The starting design is an 82-residue helical minibinder aimed at a TonB C-terminal domain-containing protein from Bacteroidota.

Target: MSDGEYMDTTSGNNEQCKEVNTYYYSVGGKYPESSSSLLKEAQIFLEKNSKTYSNNGYITFRFRINCDGKMMKKVQVLQTDENYKTNHFDKMFVNELFSFIKILDKWKIAKTKKDEPYSYITFITFKIKNGKVINIIP

Starting binder: GREEIKEELKGRRKKLRKLKEEAKAKGEKETPPEVEAQQAIIVDLQRMLGVSEKKLEKLAKKLKAAKVDADKADKAIEEALN

Backbone model:
Amino acid sequence: MSDGEYMDTTSGNNEQCKEVNTYYYSVGGKYPESSSSLLKEAQIFLEKNSKTYSNNGYITFRFRINCDGKMMKKVQVLQTDENYKTNHFDKMFVNELFSFIKILDKWKIAKTKKDEPYSYITFITFKIKNGKVINIIP
Amino acid sequence: GREEIKEELKGRRKKLRKLKEEAKAKGEKETPPEVEAQQAIIVDLQRMLGVSEKKLEKLAKKLKAAKVDADKADKAIEEALN
């Protein structure tokens, strides 16, 4: 069963960075802006479009931050209704959220105890109610 | 691959437990938003591992009913894998 689609952000060089199965919560890699502040920014960003949406659920972007602090090419999109069943939101809405996360540029650069940079997996989840973002997690 | 998903699931289960224990220690009775997000991701990871939609529906109901009970939630996750 395939869950979600991959979105290509930009070309990037992943081959020079040590790739490990490490997650943001193991390296203090939460995006360094408060959830409430980020929510306000997302809402302002989305208000630039006059489109109306109506679904409820969760849209999660799961991606890797490389050793230069930038999003890597592959971004997985996981979409569910409020009961965690597979759900697909309007593609335009998902693309608007994807455009928003692409402008986030303050990701932590993870380093080993020997000061060696490496990549980590992170996510941003949007909680959607009546077509509006009501929370951003974490 | 499949092994990467299993490894991520292990990490997400640990994160879920920690979040529920923290919420319980703060006296929260309802499922906090961070917990909801981890639960949604865990269900999706199990879907990617081939767990049937019927089992996932049952898991989702048990996760919502568990609220901040970390042991109850993890038992439900384990049951769905079997």
């Amino acid at each position: 069963m395939s869950d979600g689609e991959y979105m290509d952000t930009t070309s990037g060089n992943n081959e020079q960075c040590k790739e490990v199965n490490t997650y943001y919560y193991s390296v203090g890699g939460k995006y360094p802006e408060s959830s409430s502040s980020l929510l306000k920014e997302a809402q302002i960003f989305l208000e630039k479009n006059s489109k109306t949406y109506s679904n409820n659920g969760y849209i999660t972007f799961r991606f890797r931050i490389n050793c230069d602090g930038k999003m890597m090419k592959k971004v997985q999109v996981l979409q569910t209704d409020e009961n965690y069943k597979t759900n697909h939101f309007d593609k335009m809405f998902v693309n608007e959220l994807f455009s928003f996360i692409k402008i986030l540029d303050k990701w932590k650069i993870a380093k080993t105890k020997k000061d060696e940079p490496y990549s980590y997996i992170t996510f941003i989840t949007f909680k959607i109610k009546n077509g509006k973002v009501i929370n951003i997690i974490p | 691959g499949r092994e990467e998903i299993k490894e991520e699931l292990k990490g997400r289960r640990k994160k879920l437990r920690k979040l529920k224990e923290e919420a319980k220690a703060k006296g929260e009775k309802e499922t906090p938003p961070e917990v909801e997000a981890q639960q949604a991701i865990i269900v999706d990871l199990q879907r990617m591992l081939g767990v049937s939609e019927k089992k996932l529906e049952k898991l989702a109901k048990k996760l919502k009913a568990a609220k901040v009970d970390a042991d109850k939630a993890d038992k439900a996750i384990e049951e769905a894998l079997n």

The binder's second helix lies across the target's strands, with Ala37 against target Thr125 and Ile137, and Ile41 against Thr60 and Phe123. Binder Gln39, Ala40, Val43 and Arg47 gather around Tyr84 in a target loop, while the first helix meets target Tyr23, Tyr25 and Arg62. All structures and binding effects here are computed, not measured.

## Round 1: Glu36Val

Under Glu36Val, interaction with the target is predicted to be strongly disfavoured. Binder Glu36 hydrogen-bonds to target Tyr58 and forms a salt bridge with Lys127. Valine can do neither, which probably explains why the variant finds no reliable placement.

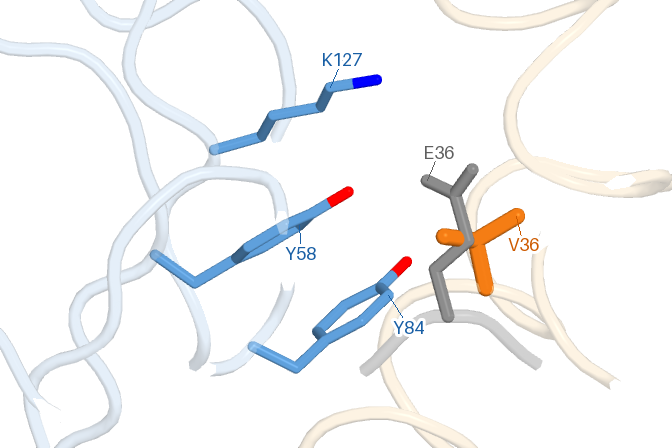
Binder Glu36Val beside target Tyr58, Tyr84 and Lys127, with the old side chain gray, the new one orange and target residues blue. In every panel, a dashed line is a polar contact in that particular model; a bond that most other predictions lack is treated as absent in the text.

## Round 2: Glu7Asp, Gly11Leu, Glu36Arg, Glu53Asp

All told, this variant is expected to bind far more weakly, with no dependable pose. Arg36 would put a positive charge beside target Lys127, and Leu11 adds bulk where the binder's backbone bonds to target Tyr25. Either could hurt, but neither is tested alone.

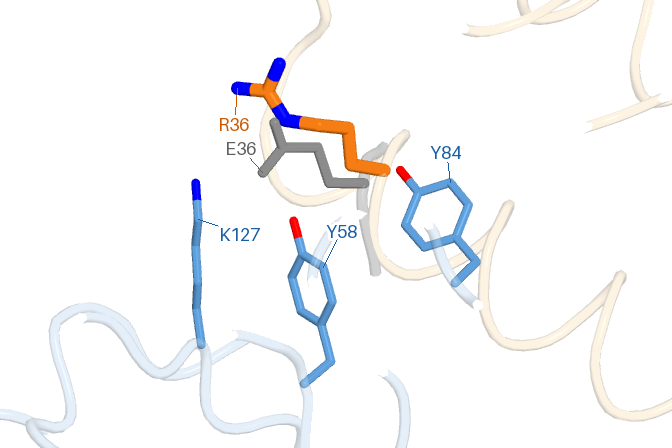
Glu36Arg overlaid on the earlier pose, near target Tyr58, Tyr84 and Lys127.

## Round 3: Ala37His, Ala40Val, Asp44Thr, Arg47Met

Carrying these mutations, the binder falls far behind the current lead in predicted binding, and its placement is uncertain. Both alanines sit against the target, so larger replacements may crowd it. Methionine also cannot reproduce Arg47's hydrogen bonds to target Thr86 and the Tyr84 backbone.

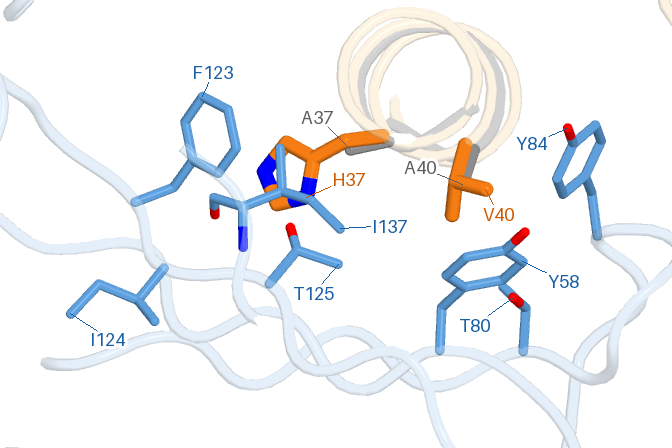
Ala37His and Ala40Val overlaid on the earlier pose, near target Tyr84, Thr125 and Ile137.

## Round 4: Val43Trp

The binder takes on Val43Trp, and a large predicted impairment follows. Valine rests against target Tyr84, whereas the tryptophan variant has no convincing docked position. The big indole ring probably lacks room beside this loop.

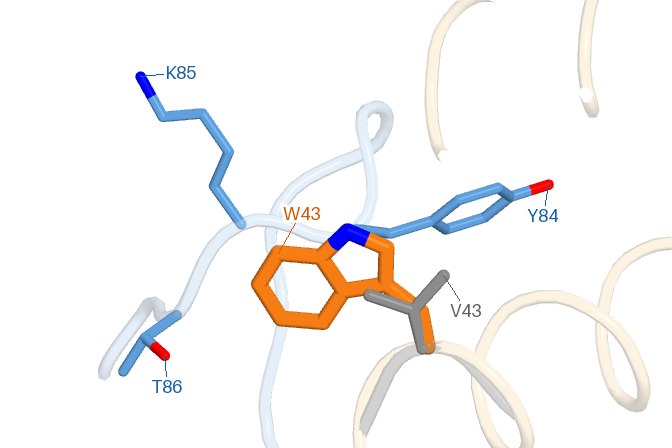
Val43Trp overlaid on the earlier pose, beside target Tyr84, Lys85 and Thr86.

## Round 5: Glu8Val, Val43Leu, Arg47Ile, Met48Leu

Together, these mutations sharply weaken predicted affinity. No trustworthy pose emerges. Hydrophobic replacements cannot supply Glu8's salt bridge to target Arg62 or Arg47's hydrogen bonds to the Tyr84 loop, a plausible cost that cannot be separated from the other changes.

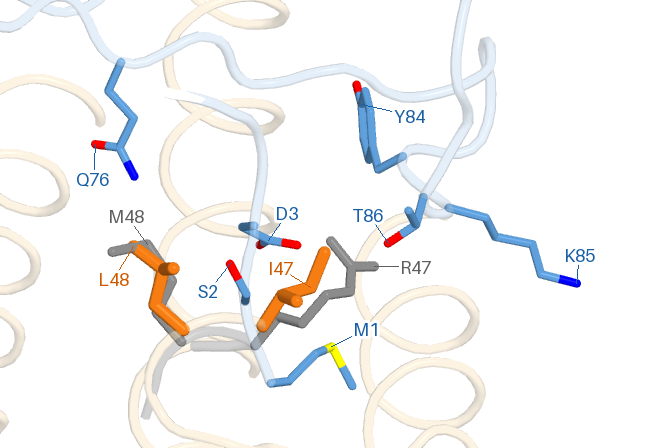
Arg47Ile and Met48Leu overlaid on the earlier pose, near target Gln76, Tyr84 and Thr86.

## Round 6: Asp44Asn

Swapped into the current lead, Asp44Asn greatly boosts predicted binding. Both side chains touch target Leu78, but a neutral amide may be easier to bury against leucine than a charged carboxylate.

Elsewhere, binder Glu4 gains a salt bridge to target Arg62, Pro33 meets Asn135 and Met48 meets Gln76, while Gly11 loses its backbone bond to Tyr25. This variant becomes the current lead.

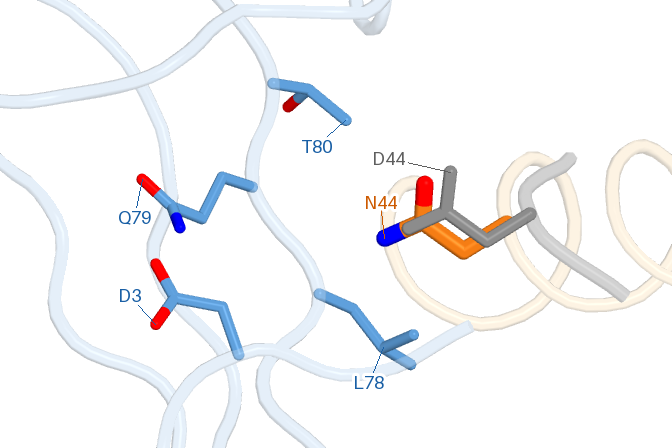
Asp44Asn with target Asp3, Leu78, Gln79 and Thr80.

## Round 7: Pro33Met

Under Pro33Met, modelled binding is essentially unaffected. Proline touches target Asn135, and methionine also reaches Tyr58, Lys127 and Ile137, but binder Glu4 loses its salt bridge. A broader footprint brings no clear benefit, so Pro33 stays.

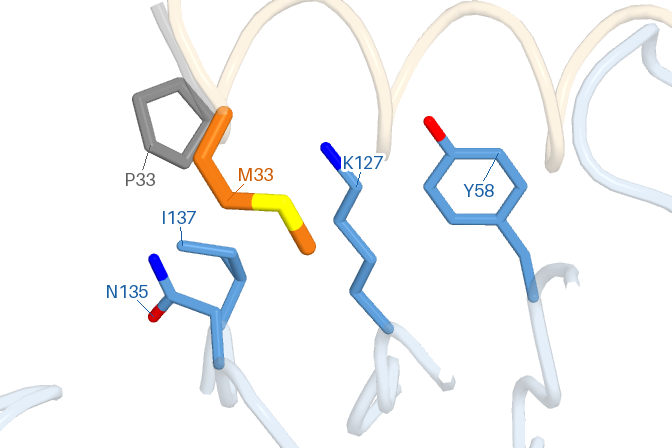
Pro33Met with target Tyr58, Lys127, Asn135 and Ile137.

## Round 8: Arg12Glu

All told, the Arg12Glu variant is predicted to bind more weakly. Arginine lies along target Tyr24, Tyr25 and Phe123. The shorter glutamate keeps the latter contacts but loses Tyr24, which may account for the drop. The current lead keeps Arg12.

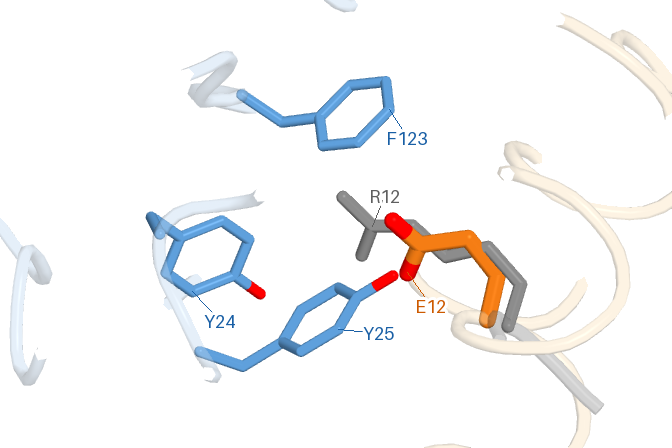
Arg12Glu with target Tyr24, Tyr25 and Phe123.

## Round 9: Lys64Leu

With Lys64Leu, the binder roughly matches the current lead in computed binding. This third-helix position trades a hydrogen bond to the target's Glu82 backbone for contact with Asn83 and Tyr84, while binder Arg47 loses its bond to the Tyr84 backbone. The changes may cancel, and Lys64 stays.

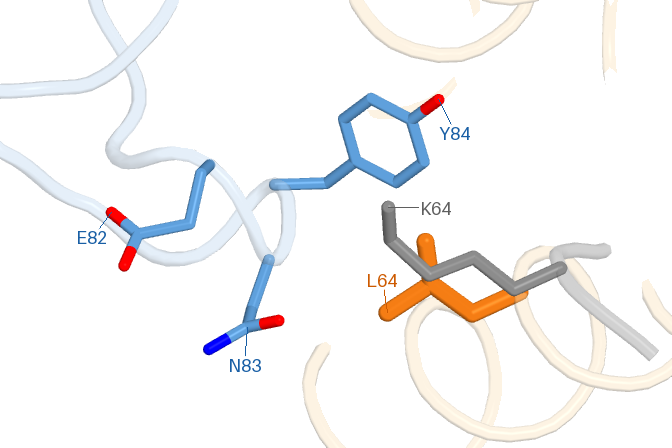
Lys64Leu with target Glu82, Asn83 and Tyr84.

## Round 10: Glu7Gly, Glu36Gln, Met48Tyr, Ala60Gln

These mutations bring a severe predicted impairment, leaving the pose unresolved. Gln36 resembles glutamate but lacks the charge to pair with target Lys127. Glycine may also loosen the first helix, and larger residues at 48 and 60 may crowd target Gln76 and Tyr84.

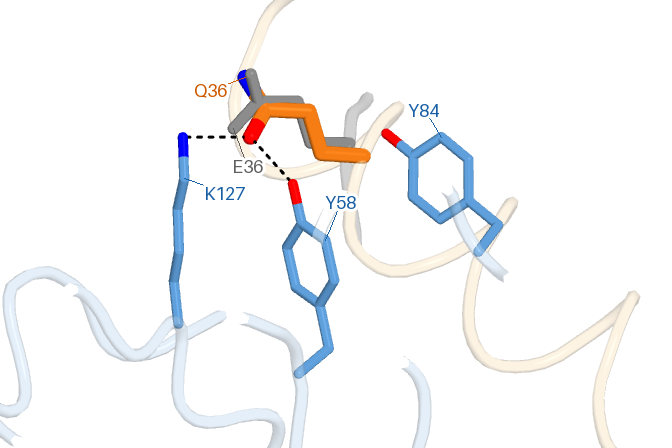
Glu36Gln with target Tyr58, Tyr84 and Lys127.

## Round 11: Glu34Arg, Ala37Val, Val43Leu, Ala60Gly

This combination greatly weakens predicted affinity. The binder shifts, and none of the new residues holds a stable contact. Position 37 leaves target Thr125 and Ile137, and positions 43 and 60 leave Tyr84. Extra bulk at 37 or 43 could be displacing the helix, though neither is isolated.

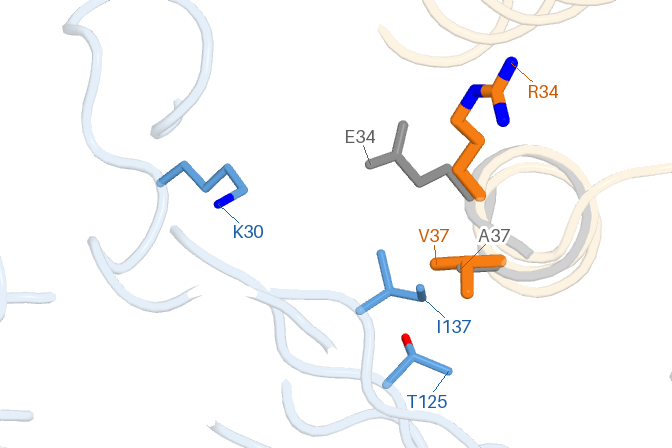
Ala37Val and Glu34Arg with target Lys30, Thr125 and Ile137.

## Round 12: Ile41Met

Introduced into the current lead, Ile41Met boosts predicted binding. Isoleucine touches target Thr60 and Phe123, while methionine keeps Phe123 and reaches Leu78 instead of Thr60. Its flexible, unbranched chain may fit this hydrophobic patch better.

Binder Gln38 also gains a hydrogen bond to target Tyr24, Glu8 a backbone bond to Tyr25, and Glu34 a salt bridge to Lys30. Some contacts lapse, including Glu4's salt bridge. Met41 is carried forward.

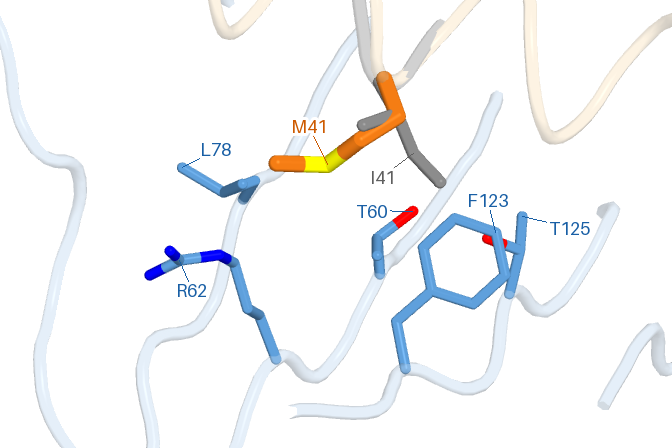
Ile41Met with target Thr60, Arg62, Leu78, Phe123 and Thr125.

## Round 13: Glu34Ile, Gln38Tyr, Arg47Gln, Gly50Met

Under these mutations, binding is expected to be strongly disfavoured, and no credible pose remains. Ile34 cannot pair with target Lys30, Tyr38 may disturb the bond to Tyr24, and Gln47 may be too short to reach the Tyr84 loop. Their individual costs are unknown.

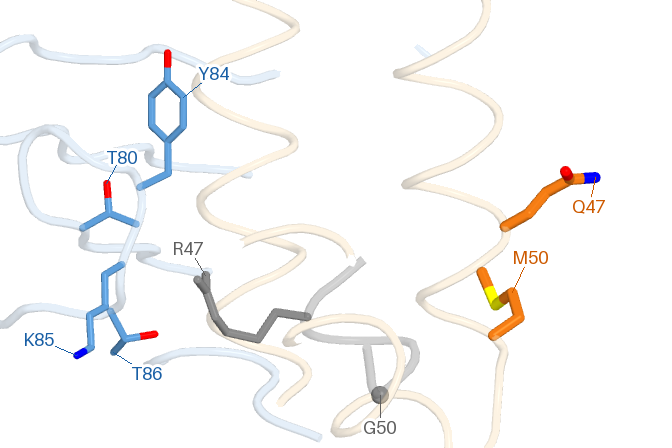
Arg47Gln and Gly50Met overlaid on the earlier pose, near target Tyr84, Lys85 and Thr86.

## Round 14: Arg12Glu, Lys14Glu, Lys15Glu, Gln46Met

All told, this variant is predicted to bind more strongly. Arg12 sits near the like-charged target Arg62 and touches Tyr25 and Phe123. Its replacement hydrogen-bonds to Tyr24 and lies against Tyr24 and Tyr25. Glu15 settles against Tyr25, which lysine only grazes, while positions 14 and 46 make no lasting contact.

Binder Glu36 adds a backbone bond to target Tyr84, though Glu8's bond to Tyr25 and Glu34's contacts disappear. Less positive charge on the first helix may help, but Arg12Glu alone fares worse in round 8, so its effect seems to depend on its surroundings. All four mutations enter the current lead.

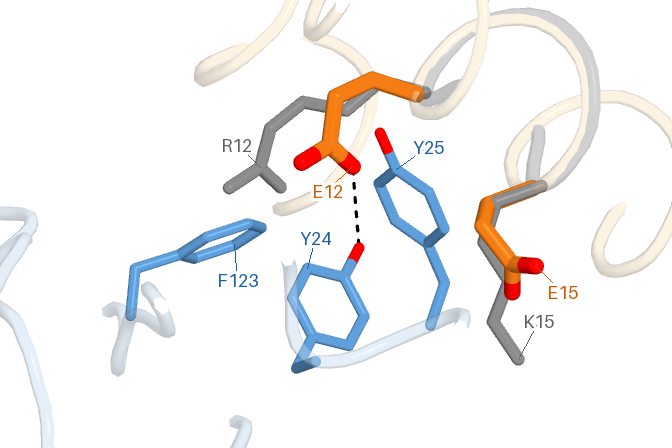
Arg12Glu and Lys15Glu with target Tyr24, Tyr25 and Phe123.

## Round 15: Pro33Ala

Carrying Pro33Ala, the binder is about level with the current lead in predicted binding. Alanine touches target Asn135 and Ile137 just as proline does, suggesting that the ring is dispensable. Pro33 is retained.

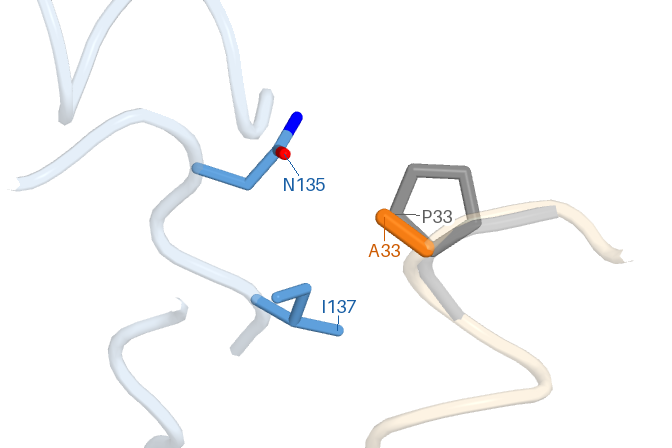
Pro33Ala with target Asn135 and Ile137.

## Round 16: Arg2Ser, Glu36Lys, Ala40Leu, Leu49Tyr

With these changes comes a large predicted impairment. Lys36 loses the glutamate's links to target Tyr58, Tyr84 and Lys127, and binder Glu4 and Pro33 lose contacts too. Leu40 adds contact with Tyr58, and Met48 and Glu53 gain partners, apparently without compensating. The charge reversal is a likely contributor, given round 1.

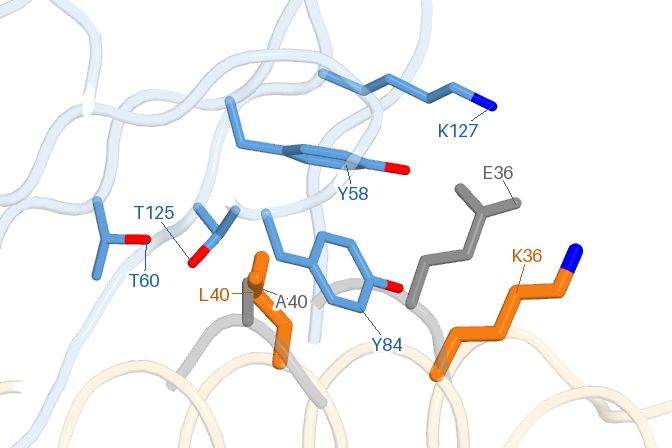
Ala40Leu and Glu36Lys with target Tyr58, Tyr84 and Lys127.

## Round 17: Glu36Ile, Gln39His, Met41Gln, Ala60Leu

This set sharply weakens predicted affinity and leaves the binder without a reliable placement. Ile36 gives up the salt bridge to target Lys127, Gln41 brings a polar group to Leu78 and Phe123, and His39 alters a hydrogen-bond partner of Tyr84. Any of these may contribute.

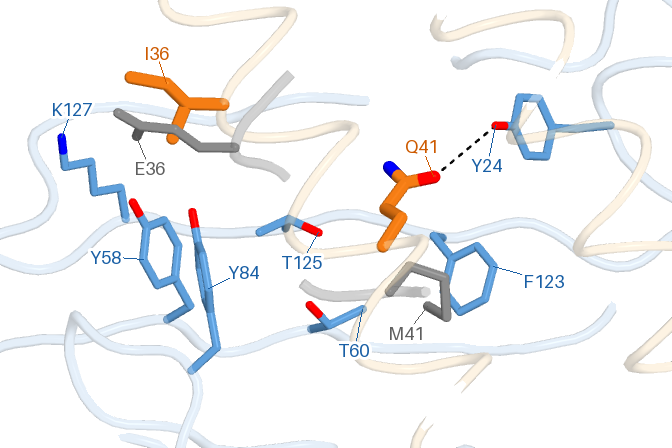
Met41Gln and Glu36Ile with target Tyr58, Tyr84, Phe123 and Lys127.

## What this target wants

The best design comes from round 14 and carries Arg12Glu, Lys14Glu, Lys15Glu, Ile41Met, Asp44Asn and Gln46Met. Its predicted binding is far better than the starting design's, and its interface is modelled with confidence.

Final binder: GREEIKEELKGEREELRKLKEEAKAKGEKETPPEVEAQQAMIVNLMRMLGVSEKKLEKLAKKLKAAKVDADKADKAIEEALN

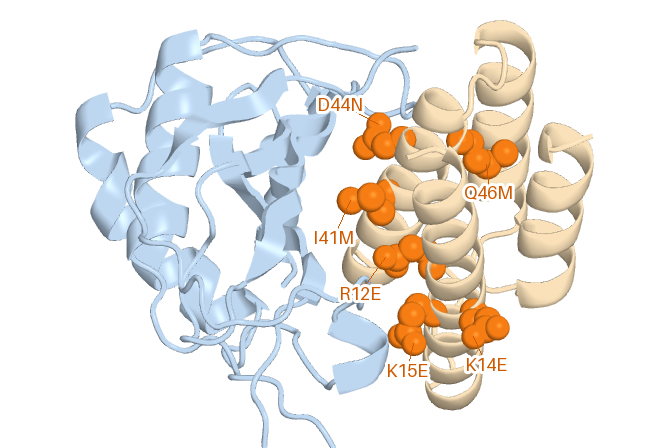
The final complex, with the target pale blue, the binder pale orange and side chains that differ from the start as orange spheres.

The predictions favor a second helix with glutamate at 36 for target Tyr58 and Lys127, methionine at 41 for Leu78 and Phe123, and neutral asparagine at 44 beside Leu78. Compact valine suits position 43, against target Tyr84. They also support keeping small Ala37 and Ala40 and the hydrogen-bonding Gln39 and Arg47, though these are only changed in combinations.

On the first helix, the favored design pairs Glu8 with target Arg62 and places Glu12 and Glu15 against the Tyr24–Tyr25 patch, with the predicted benefit at 12 and 15 seen only as part of a group. Binder positions 33 and 64 tolerate the alternatives tried. The predictions argue against replacing Glu36, adding bulk at 43, or giving up the polar links to the target's Tyr84 loop.